# A nanobody interface with an archaeal UPF0033 protein

The target is a UPF0033 domain-containing protein from an uncultured archaeon.

Target sequence: MDSSPSLRPDKVVDARGIPCPGPLLRLIDEFKNLAAGDIISVYSTDEGVKVDCRAWARKSGNEFLGDFEREGYYEVAVKKIAGEM

Starting nanobody, numbered sequentially along the chain: QVQLQESGGGLVQPGGSLRLSCSASGSTSGIVVMGWYRQALGKQRELVANISLGFATRYIDSVKGRFTISRDNAKNMVYLQMNSLKPEDTAVYFCNAIVIVSYEGYRTENYWGQGTQVTVSS

All structures and binding effects described here are computed, and none has been measured.

## The CDR3 loop and its CDR1 neighbor

The first design combines V32K/Y106L and ranks lower than the starting nanobody, our initial baseline. Binder V32 in CDR1 has no consistent target contact, whereas Y106 in CDR3 lies against target F31, K32, W56 and K80. A tyrosine ring offers a broad face to aromatic groups and lysine stems, which leucine may not reproduce. However, the model cannot place the variant reliably, and the added lysine could also be responsible.

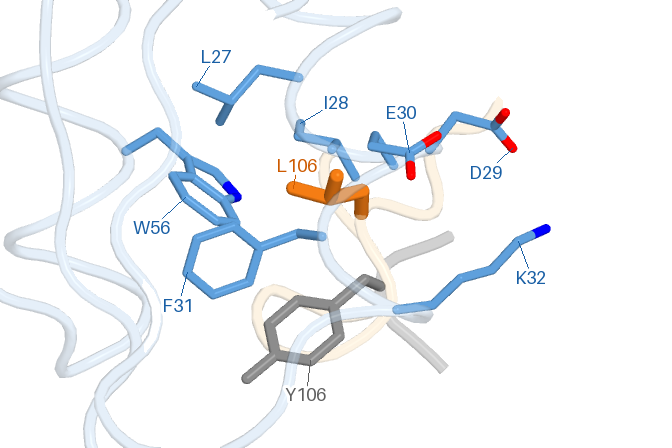
Y106L, overlaid on the baseline pose near target I28, F31, K32 and W56, with the old side chain gray, the new one orange and target residues blue. Only one of the repeated predictions is pictured each time, with dashes for its possible hydrogen bonds; some don't hold up in repeat predictions, and the text doesn't count them.

G105S is far superior by the score and becomes the baseline. This CDR3 position only grazes target K32, as either glycine or serine. The differences lie elsewhere: binder L53 gains contact with target W56 and binder A56 with target G48, while Y106 loses target K80. Serine allows fewer backbone conformations than glycine, so it may steady the loop and adjust how the nanobody sits.

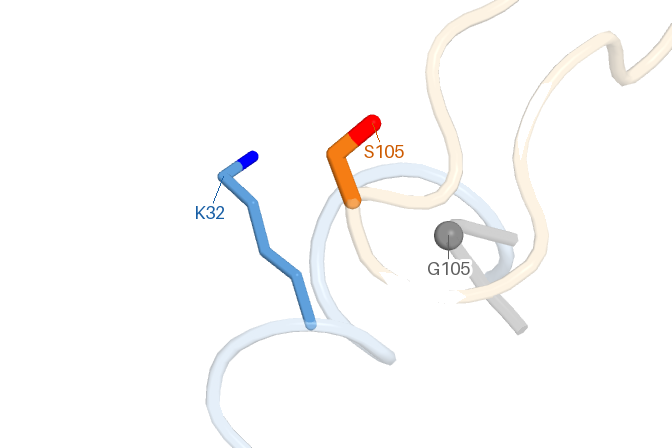
G105S beside target K32.

With V32S/Y106F, the nanobody is much less likely to bind, by the model. In the current baseline, binder V32 and Y106 both rest on target I28, and the tyrosine also meets target F31, K32 and W56. The swaps put a polar group beside that nonpolar patch and remove the ring's hydroxyl. Either could matter, and no dependable pose emerges to tell them apart.

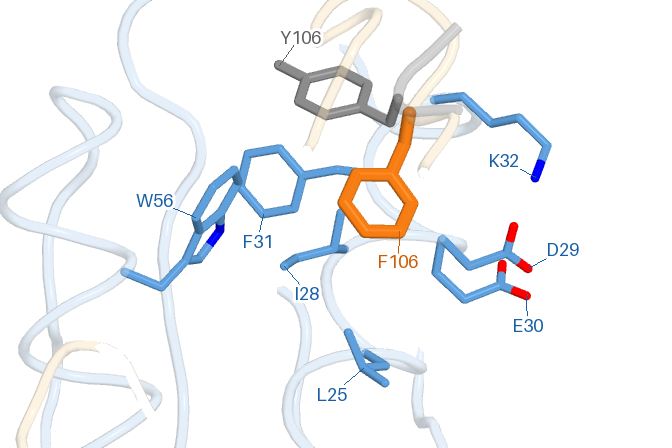
Y106F, superimposed on the baseline pose near target I28, F31, K32 and W56.

Y103F, also in CDR3, is disfavored by the calculation. The baseline tyrosine has no lasting target contact, while phenylalanine settles against target S60. Binder A56 also gains target C20, but Y106 loses target I28. One reading is that packing at the edge of the site does not compensate for disturbing its hydrophobic center.

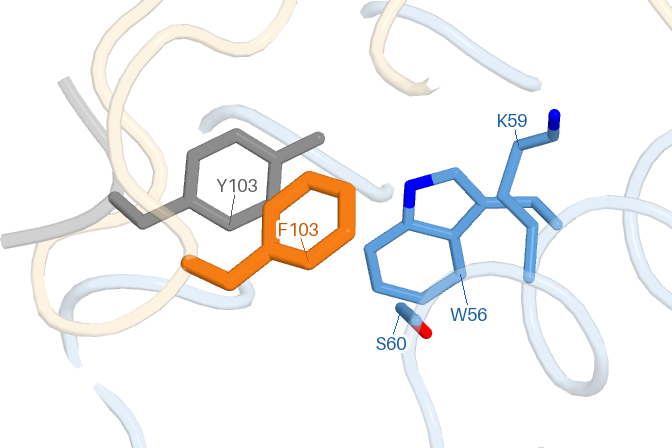
Y103F near target W56, K59 and S60.

## Side chains along CDR2

The modelled interface deteriorates with T57K. Binder T57 just brushes target C20, and the lysine finds no regular partner. So small a change in contact explains little, although threonine's branched side chain may support the local backbone better than lysine does.

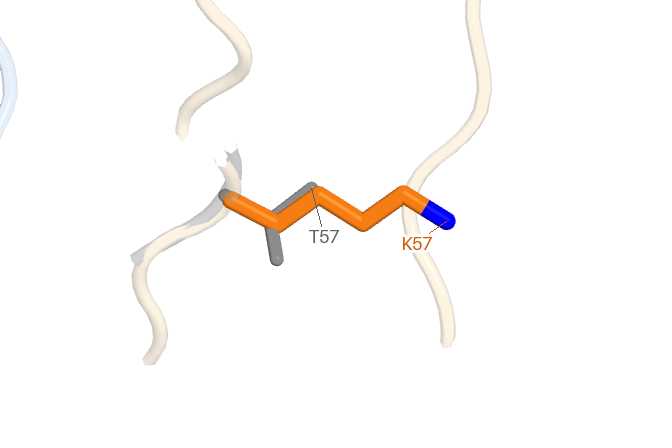
T57K, with no target residue near enough to be drawn.

L53I/I100V ranks higher, and both swaps enter the baseline. Binder I53 lies against target A55, W56 and K59, as leucine did, and V100 in CDR3 preserves the contact with target I28. Elsewhere, binder Y103 regains target S60 and binder A56 loses target G48. Both swaps keep aliphatic groups on largely nonpolar surfaces, so the gain probably reflects a refinement of shape. Neither can be credited separately.

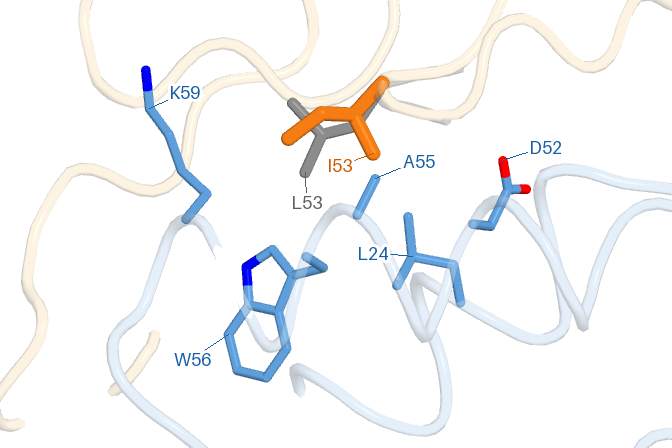
L53I among target L24, D52, A55, W56 and K59.

The calculation favors F55G, which is carried forward. Binder position 55 makes only glancing contact with target D52 before and after, so the ring was contributing little direct packing. Removing it may spare an exposed hydrophobic group or let the CDR2 turn bend more easily, though the contacts do not establish a cause.

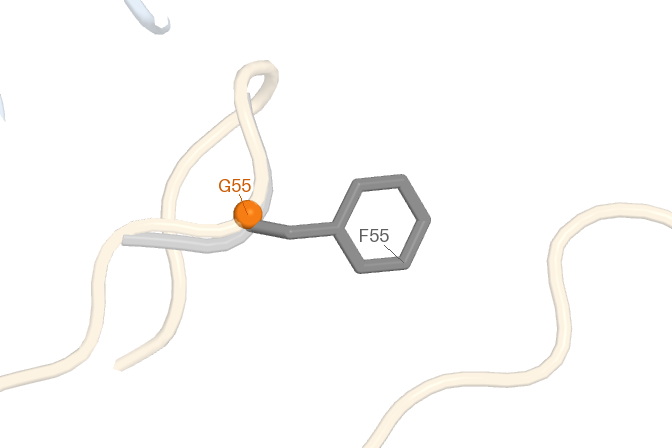
F55G, with no target residue within drawing range.

## The lysine rim and nearby packing sites

S29D/Y106K is far inferior by the score. In CDR1, binder D29 retains the backbone hydrogen bond that serine made to target K59. Binder K106, however, touches only target K32, giving up the tyrosine's contacts with target I28, F31 and W56. Trading an aromatic face for a positive charge beside another lysine is the likelier cause, although the swaps are not tested apart.

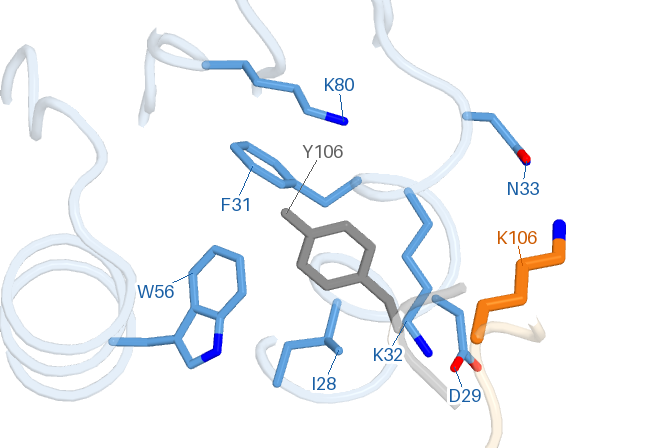
Y106K near target I28, F31, K32, W56 and K80.

S29E/N50Q leaves the ranking essentially unchanged, so the baseline stays. Binder E29 forms a salt bridge with target K59 in place of the backbone hydrogen bond. In CDR2, Q50 lies against target P21, whereas asparagine only skimmed target C20 and P21. These attractive contacts bring no net predicted benefit, perhaps because exposed charges already interact well with water and longer side chains cost more to immobilize.

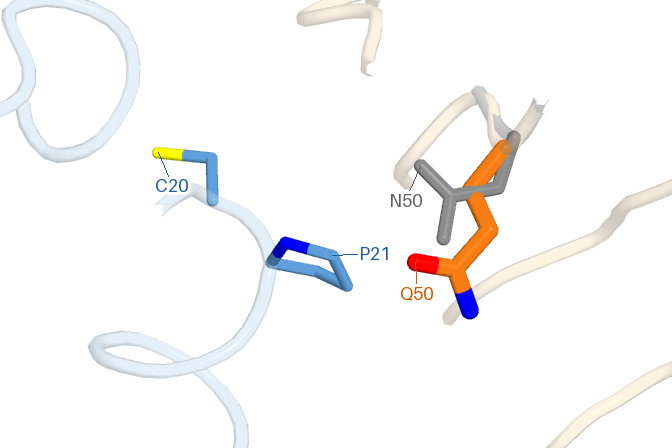
N50Q beside target C20 and P21.

The CDR3 pair I98L/S105R ranks much lower. Binder L98 meets target L25 just as isoleucine did, and R105, like serine, hardly reaches target K32. The contacts therefore do not account for the drop. Altered branching at 98 or a positive charge near the target lysine are both possible explanations.

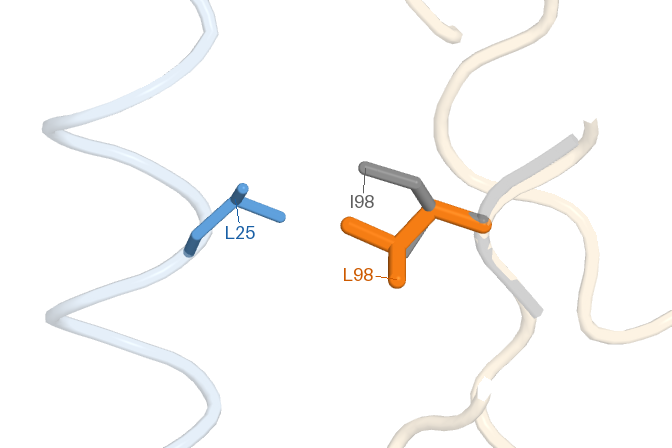
I98L next to target L25.

## The CDR2 turn around target D52

With G54A alone, the modelled interface deteriorates sharply. The backbone of binder G54 hydrogen-bonds to target D52, while alanine loses that bond and contacts target V51 instead. Glycine can approach a surface closely and adopt backbone angles that strain other residues. Even a methyl group appears enough to spoil this arrangement.

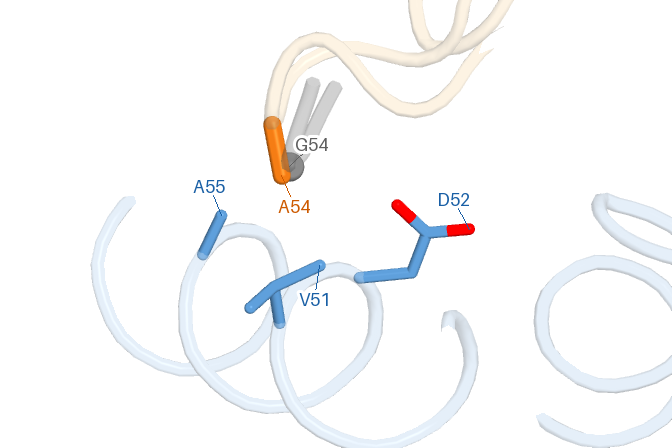
G54A near target V51, D52 and A55.

S29T/G54N is strongly disfavored by the calculation. The baseline uses the backbones of both binder positions for hydrogen bonds, S29 to target K59 and G54 to target D52, and the variant has no reliable docking arrangement. Asparagine often substitutes for glycine in turns, but it still needs room. The alanine result points toward position 54, without excluding an effect of the threonine.

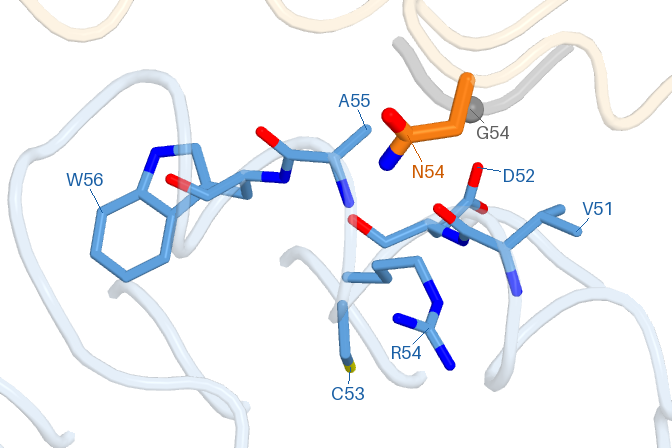
G54N, overlaid on the baseline pose near target V51, D52, A55 and W56.

By the model, G54I/T108S makes binding far less likely. Binder T108 in CDR3 has only a marginal contact with target I28, whereas isoleucine puts a bulky branch on the glycine that bonds to target D52. The new pose is too uncertain to interpret. Crowding or strain at 54 is a reasonable suspicion, but the serine's share is unknown.

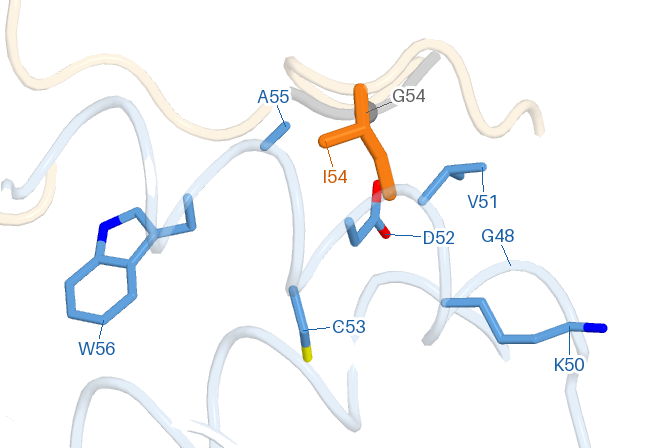
G54I, placed on the baseline pose near target G48, V51, D52 and A55.

S52G/Y103R is superior by the score and is adopted as the baseline. Binder G52 gives up serine's hydrogen bond to target D52, and R103 only skims target S60, where tyrosine packed. In exchange, binder G55 gains a backbone hydrogen bond to target D52, binder N50 contacts target P21, and binder A56 contacts target C20. Removing the serine side chain may let CDR2 nestle closer, although the arginine could also contribute to the result.

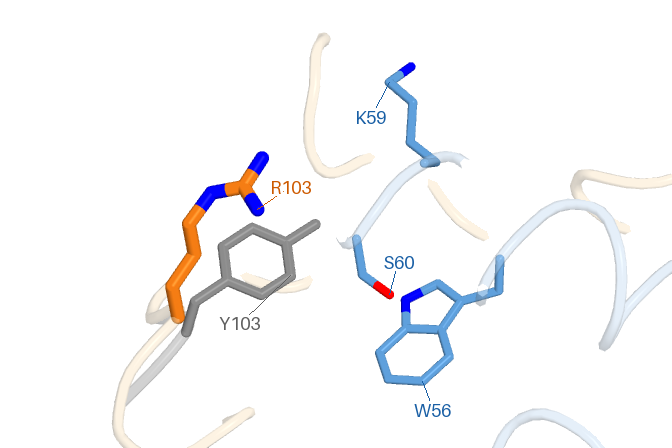
Y103R near target W56, K59 and S60.

G54Q falls far lower in the ranking. It replaces the binder glycine that hydrogen-bonds to target D52, and the model finds no convincing pose. Glutamine is flexible and can donate hydrogen bonds, yet it does not stand in for glycine. Together with alanine, this suggests that the difficulty is having a side chain here at all, polar or nonpolar.

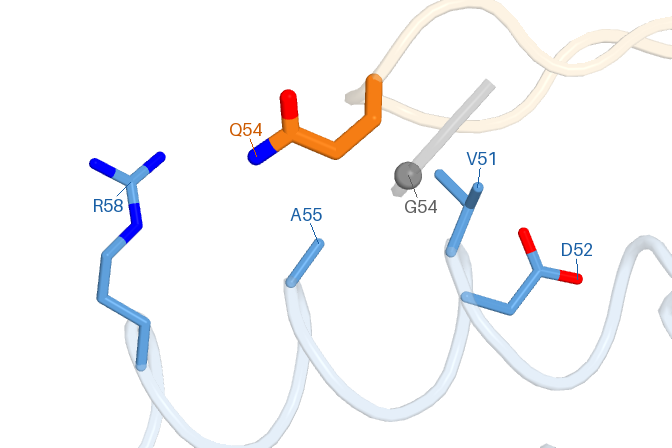
G54Q near target V51, D52, A55 and R58.

The calculation strongly disfavors G52H. Where binder G52 scarcely meets target D52, histidine hydrogen-bonds to it and packs against target C20, P21 and D52. Meanwhile, binder G54 loses its backbone bond to that aspartate, binder N50 loses target P21, and binder V32 loses target I28. The ring seems to act as a wedge, making its own contacts at the expense of the surrounding fit.

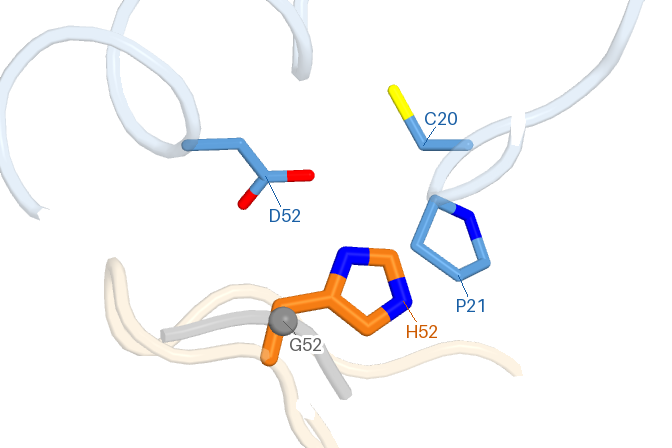
G52H beside target C20, P21 and D52.

## The assembled interface

The best design carries S52G/L53I/F55G/I100V/Y103R/G105S. It ranks far higher than the starting nanobody, and its interface is predicted with confidence.

Final sequence: QVQLQESGGGLVQPGGSLRLSCSASGSTSGIVVMGWYRQALGKQRELVANIGIGGATRYIDSVKGRFTISRDNAKNMVYLQMNSLKPEDTAVYFCNAIVVVSRESYRTENYWGQGTQVTVSS

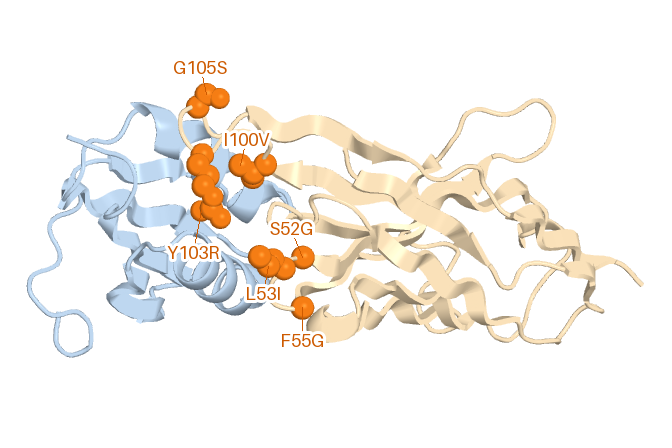
The whole final complex, with the target pale blue, the binder pale orange and side chains that differ from the start shown as orange spheres.

## What the target asks of a binder

The predictions favor a compact CDR2 turn that presents its backbone to target D52. Binder G54, G55 and A56 all hydrogen-bond to this aspartate through their main chain. Glycine at 54 is the clearest preference, since every design replacing it ranks much lower. Glycine is also preferred to phenylalanine at 55, and position 52 appears to need a small residue. Beside the turn, aliphatic I53 covers target A55, W56 and K59.

The helical surface around target I28 appears to suit nonpolar side chains. Binder V32 and V100 meet I28, binder I98 meets target L25, and aromatic Y106 spans target I28, F31, K32, W56 and K80. Tyrosine is the supported choice at 106, with the caveat that every alternative comes paired with another swap. Serine is strongly favored over glycine at neighboring 105, despite little direct contact.

The target's P19, C20 and P21 loop supplies further packing for binder V33, N50, A56 and R58, with threonine preferred to lysine at the intervening position 57. Overall, the predictions argue against bulk at binder positions 52 and 54, against giving up the Y106 ring, and against adding a local contact at the cost of the backbone's fit to target D52.